User: The target is serine acetyltransferase from Enterococcus faecium: MINDMEVTKLMALRNRYALNIVDNCTRKIAKILGCCIGKGAQIGNSVEFVHNSVGTVIHSDTILEDGVKVYQNVTCG

The starting nanobody, numbered sequentially like the target, is: QVQLQESGGGSVQAGGSLRLSCVASGSISSILGMDWYRQAPGKQRELVAGIFSFGLIVYGDFVKGRFTISRDNAKNTVYLQMDSLKPEDTAVYYCAALAVEYYYDFKDYWGHGTQVTVSS

This is the structural model for those sequences.
Amino acid sequence: MINDMEVTKLMALRNRYALNIVDNCTRKIAKILGCCIGKGAQIGNSVEFVHNSVGTVIHSDTILEDGVKVYQNVTCG
Amino acid sequence: QVQLQESGGGSVQAGGSLRLSCVASGSISSILGMDWYRQAPGKQRELVAGIFSFGLIVYGDFVKGRFTISRDNAKNTVYLQMDSLKPEDTAVYYCAALAVEYYYDFKDYWGHGTQVTVSS
């Protein structure tokens, strides 16, 4: 259901369907949910965005390895 | 677990139409997106169309407006309406789904495929 929207699930879709439209759409929705993710950011397949990582900014040159948990108000650059 | 079953394939003359169906069963509430892929002999599998839980629809470049993906949530079914078919559309068409299982365990599920044959 659309009401199950989570940044963690959005990034899984972004990784699975490596298409510009999916990348842009999932990052735009994540931003609306409070998590700003740069276009070039590399997000591992098992990264968890805890509480949708509200207030977090992840810069485009960031690499998050598999298994990382990102909490609220994190700045990665 | 998710099970996917395709139907609606067959033989058609160039310029004709077919409608493929993919019925999902099992842990269907865990599905984040459902897609159609195709694979012709000797070629790599390629994305035809996808529909995501948040409403985004995508198409492969070769589709050029000829195919339409849609969803009937009441029947847990995704459709691919294929119009203006060409011989190069001949392939096995696969339904696939990305699902989230226990604690963000993301898994791909695939149907067994349905043959589409377009003759000139």

All structures and binding outcomes here are predictions from modelled interfaces, not measurements.

The first mutant combines p.Leu32Val and p.Ser53Gly. In CDR1, Leu32 rests against target Lys9 and Leu13; Ser53 in CDR2 has no steady contact. Is predicted affinity enhanced?

Expert: No, greatly diminished. No reliable pose emerges. A shorter side chain or a more flexible CDR2 could be responsible.

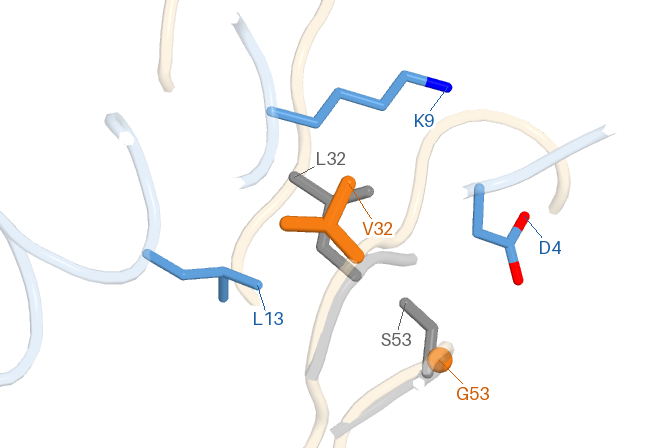
Changes p.Leu32Val and p.Ser53Gly near target Asp4, Lys9 and Leu13, with old side chains gray, new ones orange and target residues blue. Throughout, dashed lines are the polar contacts of just the one model drawn; only those that persist from model to model count as bonds in the text.

User: Determine whether modelled binding rises after p.Phe52Asn. This CDR2 ring touches target Tyr17 and Val22.

Expert: No, it falls steeply. The pose shifts, Asn52 touches target Leu13 instead, and framework Tyr37 loses its hydrogen bond to target Arg16. A polar amide probably suits this hydrophobic patch poorly.

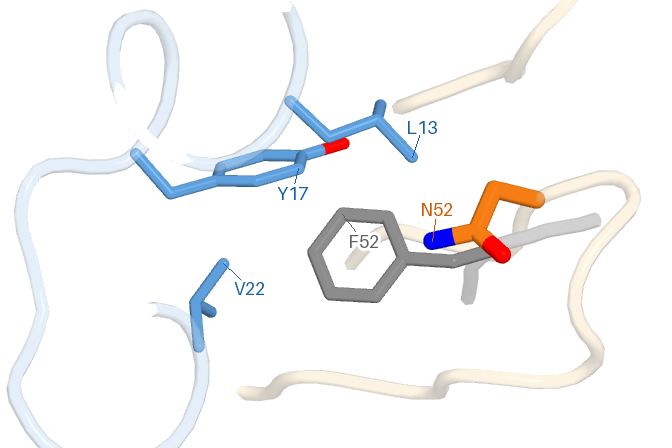
Change p.Phe52Asn beside target Leu13, Tyr17 and Val22.

User: Ser30 in CDR1 has no steady target contact. Is predicted binding impaired by p.Ser30Asp?

Expert: No, it's preserved. Asp30 also stays clear of the target, which likely makes its charge unimportant. The starting design remains the incumbent.

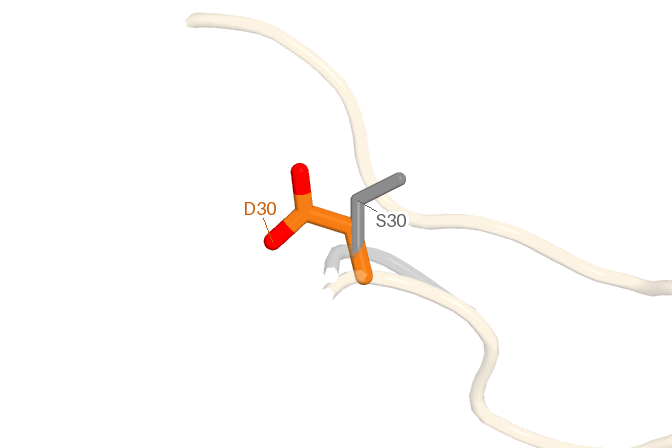
Change p.Ser30Asp, with no target residue close enough to draw.

User: In CDR3, Leu98 contacts target Leu13 and Arg16, and Tyr103 hydrogen-bonds to target Glu48. How do p.Leu98His and p.Tyr103Leu affect the modelled bound state?

Expert: It is destabilised. His98 keeps the same partners, but Leu103 loses contact. Either histidine's polarity or the missing hydrogen bond may be the cost.

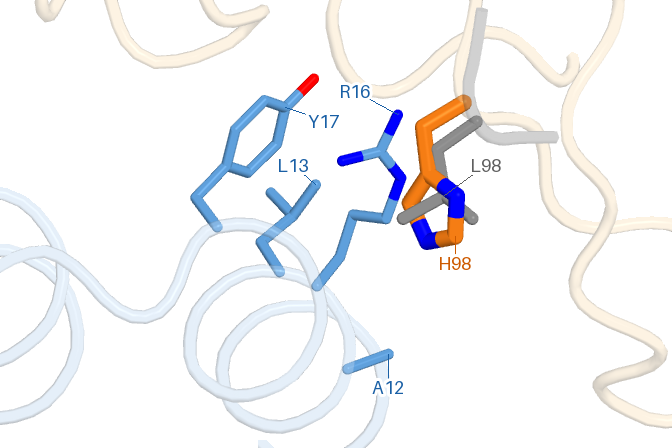
Change p.Leu98His among target Ala12, Leu13, Arg16 and Tyr17.

User: Phe52 touches target Tyr17 and Val22; Leu56, also in CDR2, touches target Ile21, Val22 and Cys25. Do p.Phe52Leu and p.Leu56Thr make a tighter or looser predicted binder?

Expert: Neither; it roughly matches the incumbent, which stays. Leu52 keeps both partners and adds target Leu13, while Thr56 retains only Ile21. Position 52 apparently can manage with a nonaromatic hydrophobe.

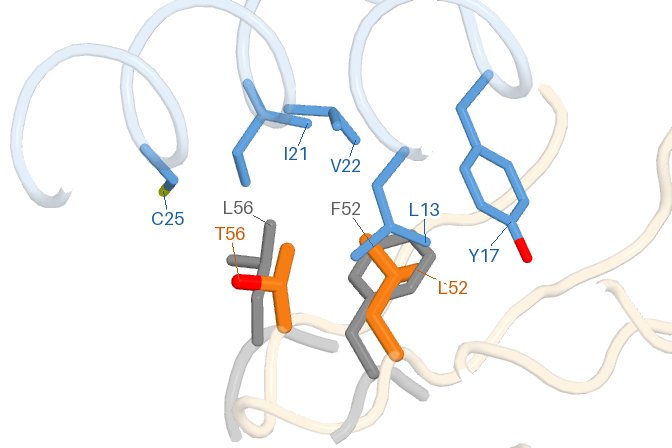
Changes p.Phe52Leu and p.Leu56Thr facing target Leu13, Tyr17, Ile21, Val22 and Cys25.

User: Does combining p.Phe52Pro with p.Phe106Tyr enhance predicted affinity? Phe52 meets target Tyr17 and Val22, and Phe106 in CDR3 covers target Thr8, Lys9 and Ala12.

Expert: No, it is diminished. Pro52 trades Val22 for target Leu13, Tyr106 loses Lys9, and binder Tyr104 loses its hydrogen bond to target Glu6. Proline may distort CDR2, or the added hydroxyl may displace CDR3.

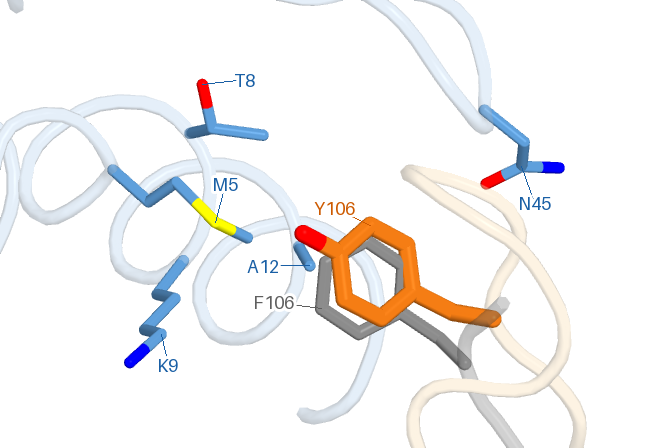
Change p.Phe106Tyr near target Thr8, Lys9 and Ala12.

User: Ala96 in CDR3 grazes target Arg16, and Tyr103 bonds to target Glu48. Does modelled binding rise after p.Ala96Gln and p.Tyr103Gly?

Expert: No, it falls. Gln96 only brushes target Arg16 and Tyr17, Gly103 loses contact, and binder Leu98 and Phe106 shed some packing. Crowding at the loop's base or extra flexibility could unsettle CDR3.

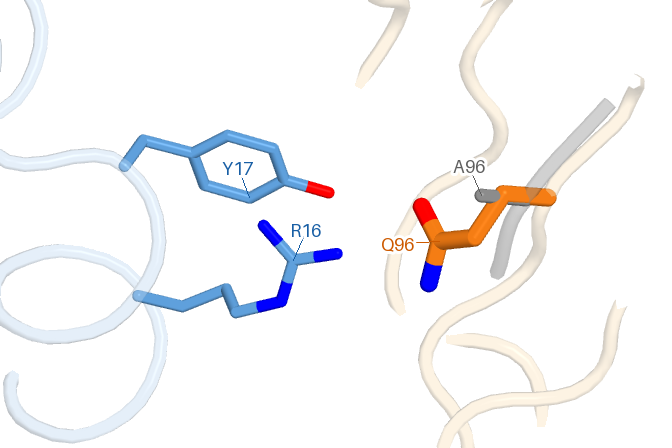
Change p.Ala96Gln beside target Arg16 and Tyr17.

User: Phe54 in CDR2 nestles among target Met5, Leu10, Leu13, Cys25, Thr26 and Ile29. Is predicted binding impaired by p.Phe54Gly?

Expert: Yes, severely, and the pose becomes uncertain. Glycine has no side chain to fill this largely hydrophobic pocket, suggesting that the ring is an anchor.

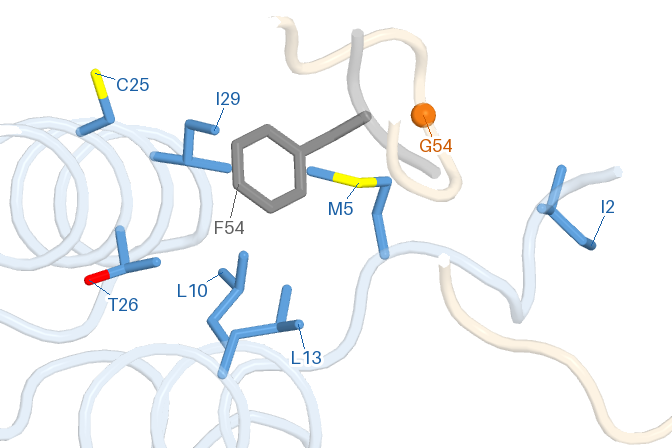
Change p.Phe54Gly amid target Met5, Leu10, Leu13, Cys25 and Ile29.

User: Tyr104 in CDR3 lies against target Glu6, Thr8 and Glu48, hydrogen-bonding to Glu6. What does p.Tyr104Gln do to the modelled bound state?

Expert: It destabilises it. Gln104 keeps only Glu48. Though polar, glutamine probably lacks tyrosine's reach and broad packing face.

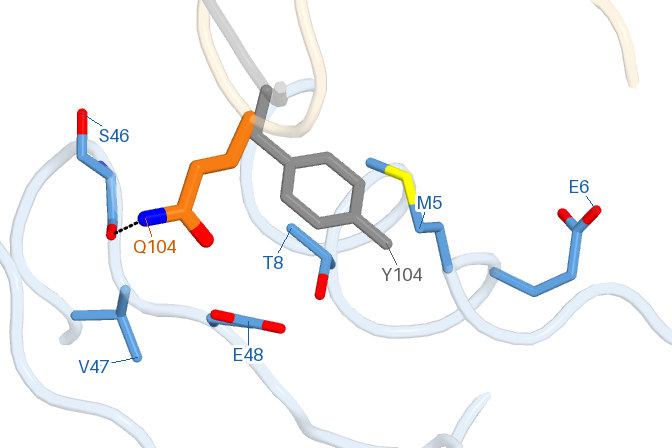
Change p.Tyr104Gln near target Glu6, Thr8 and Glu48.

User: Asp35 in CDR1 hydrogen-bonds to target Tyr17, and Asp108 in CDR3 forms a salt bridge with target Arg16. With p.Asp35Trp and p.Asp108Trp, is predicted binding tighter or looser?

Expert: Far looser, with no dependable pose. Bulky rings replace both acids near a positive arginine, so lost charge and crowding are both plausible causes.

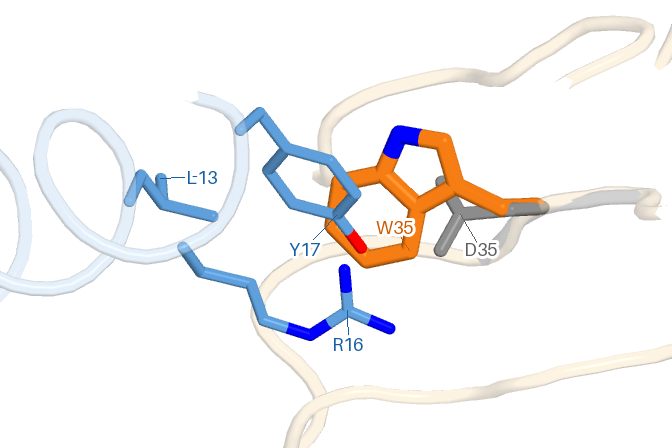
Change p.Asp35Trp overlaid on the incumbent's pose, near target Leu13, Arg16 and Tyr17.

User: Leu56 contacts target Ile21, Val22 and Cys25, and Tyr103 bonds to target Glu48. Does the mutant with p.Leu56Phe and p.Tyr103Lys show enhanced predicted affinity?

Expert: Yes, enhanced, and it becomes the incumbent. Phe56 keeps the same partners, while Lys103 has no steady contact. The larger ring may cover the hydrophobic helix face better, though the changes aren't separated here.

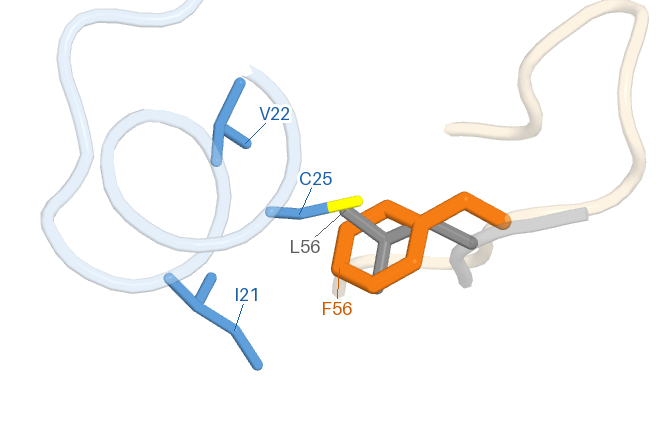
Change p.Leu56Phe against target Ile21, Val22 and Cys25.

User: Determine whether modelled binding rises after p.Ala96Thr and p.Tyr104Met. Ala96 skims target Arg16; Tyr104 bonds to target Glu6 and touches Thr8 and Glu48.

Expert: No, it falls sharply. Thr96 still skims Arg16. Met104 touches target Thr8, Ser46 and Glu48 but loses Glu6, and the incumbent's salt bridge from Asp35 to target Arg16 disappears. Losing tyrosine's hydroxyl may matter, as may branching at 96.

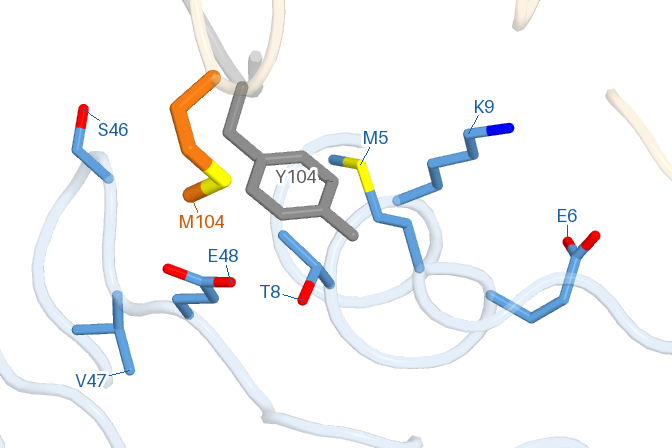
Change p.Tyr104Met near target Glu6, Thr8, Ser46 and Glu48.

User: In CDR3, Val100 brushes target Lys9, and Phe106 covers target Thr8, Lys9 and Ala12. Do p.Val100Leu and p.Phe106Leu impair predicted binding?

Expert: Yes, heavily, leaving no trustworthy pose. The helix may need a flat ring at 106, or Leu100 may crowd it.

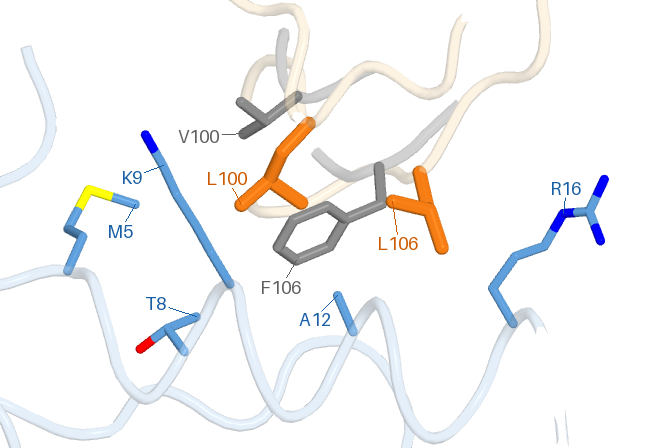
Changes p.Val100Leu and p.Phe106Leu near target Thr8, Lys9 and Ala12.

User: Leu98 sits against target Leu13 and Arg16. How would you characterise the impact of p.Leu98Phe on the modelled bound state?

Expert: It is stabilised, and this mutant becomes the incumbent. Phe98 keeps both partners and reaches target Ala12 too, probably burying more of the helix under its broad nonpolar ring.

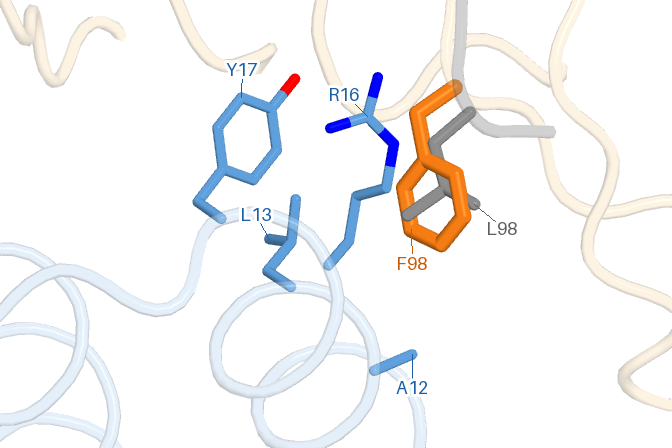
Change p.Leu98Phe among target Ala12, Leu13, Arg16 and Tyr17.

User: In this incumbent, Asp35 pairs with target Arg16 and hydrogen-bonds to target Tyr17. Is p.Asp35Ser predicted to bind more tightly or loosely?

Expert: Much more loosely. Ser35 scarcely reaches Tyr17, and binder Phe52, Phe54 and Phe56 each lose some packing. Short and uncharged, serine seems unable to replace a carboxylate that helps position the interface.

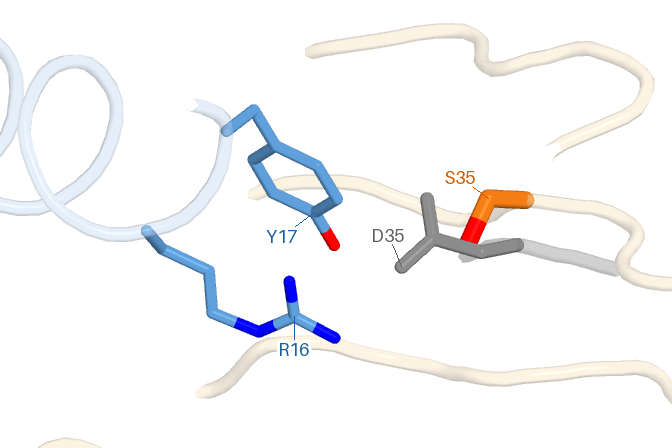
Change p.Asp35Ser beside target Arg16 and Tyr17.

User: Ser53 makes glancing contact with target Met1 in the incumbent. Does p.Ser53Glu enhance predicted affinity?

Expert: No, it is diminished. Glu53 grazes target Lys9 without forming a salt bridge, binder Phe54 changes partners, and Asp35 loses its bridge to target Arg16. The longer, charged side chain may disturb how CDR2 sits.

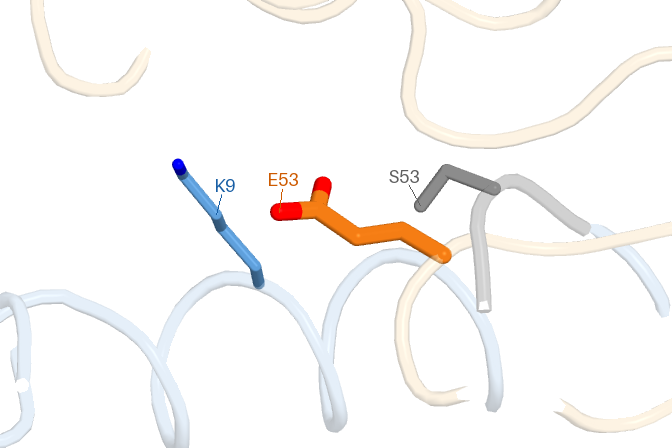
Change p.Ser53Glu near target Lys9.

User: Asp35 engages target Arg16 and Tyr17, while Lys103 has no steady partner. Does modelled binding rise with p.Asp35Ser and p.Lys103Tyr together?

Expert: No, it falls a long way. Ser35 again only skims Tyr17, and Tyr103 finds no steady contact. Since p.Asp35Ser alone fares similarly, the missing carboxylate is the likely cause.

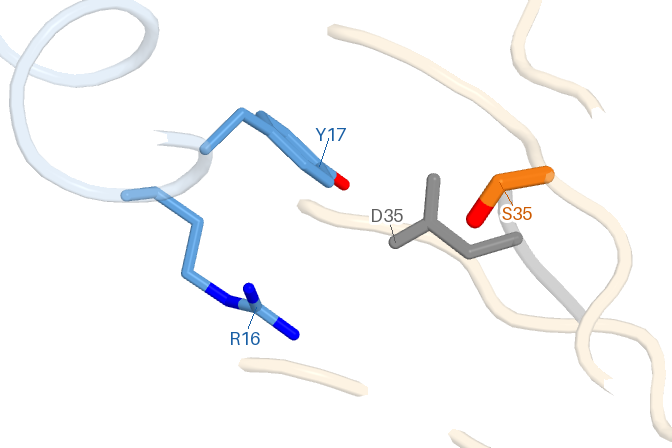
Change p.Asp35Ser near target Arg16 and Tyr17.

User: Gly33 in CDR1 just brushes target Tyr17, and Lys103 lacks a steady partner. Is predicted binding impaired by p.Gly33Ala with p.Lys103Tyr?

Expert: Not at all; it's enhanced, giving a new incumbent. Ala33 packs against Tyr17, and Tyr103 regains its hydrogen bond to target Glu48. The methyl may fill a small gap, but either change could supply the gain.

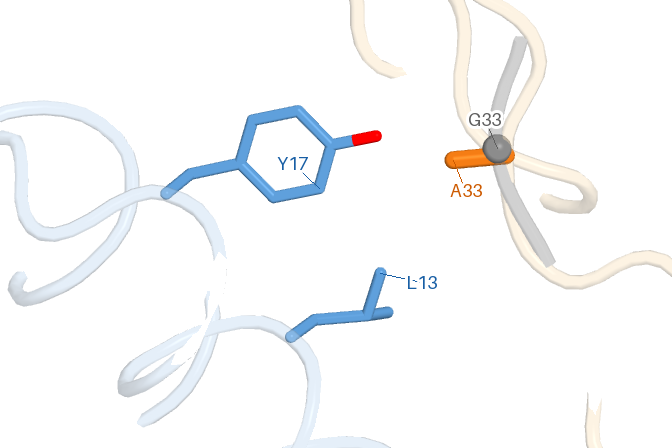
Change p.Gly33Ala beside target Leu13 and Tyr17.

User: Asp35 now hydrogen-bonds to target Tyr17, and Tyr103 to target Glu48. How do p.Asp35Phe and p.Tyr103Asp affect the modelled bound state?

Expert: It is greatly destabilised, with no convincing pose. Phe35 cannot make aspartate's hydrogen bond, and Asp103 may repel Glu48; their effects can't be separated.

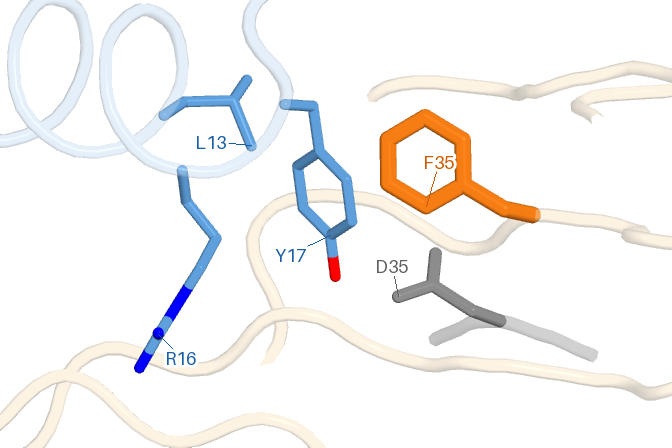
Change p.Asp35Phe near target Leu13, Arg16 and Tyr17.

User: Which design is best overall, and what does this target want?

Expert: The best carries p.Gly33Ala, p.Leu56Phe and p.Leu98Phe, with Tyr103 restored. It has a confidently modelled interface and is predicted to bind far better than the start: QVQLQESGGGSVQAGGSLRLSCVASGSISSILAMDWYRQAPGKQRELVAGIFSFGFIVYGDFVKGRFTISRDNAKNTVYLQMDSLKPEDTAVYYCAAFAVEYYYDFKDYWGHGTQVTVSS

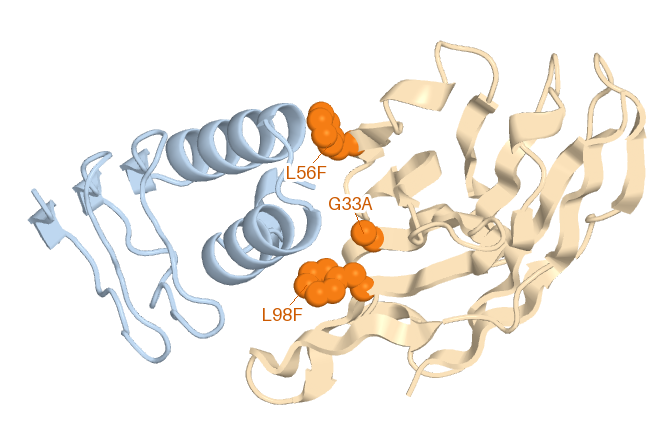
The whole final complex, with the target pale blue, the binder pale orange and side chains differing from the start as orange spheres.

The predictions favor hydrophobic coverage of the target's helices. Binder Phe54 fills the pocket around target Leu10, Leu13 and Ile29, and Phe98 spans target Ala12, Leu13 and Arg16. Binder position 52 suits phenylalanine or possibly leucine. Phe56, Phe106 and a small Ala33 also belong to the favored design, though their support comes from paired changes.

Polar partners complete the fit: binder Asp35 for target Tyr17, Tyr37 and Asp108 for target Arg16, and Tyr104 for target Glu6. Binder Tyr103 bonds to target Glu48 but appears less essential, and position 30 tolerates a negative charge.

The predictions argue against removing the binder's ring at 54, giving up Asp35 or Tyr104, or placing asparagine at 52 or glutamate at 53.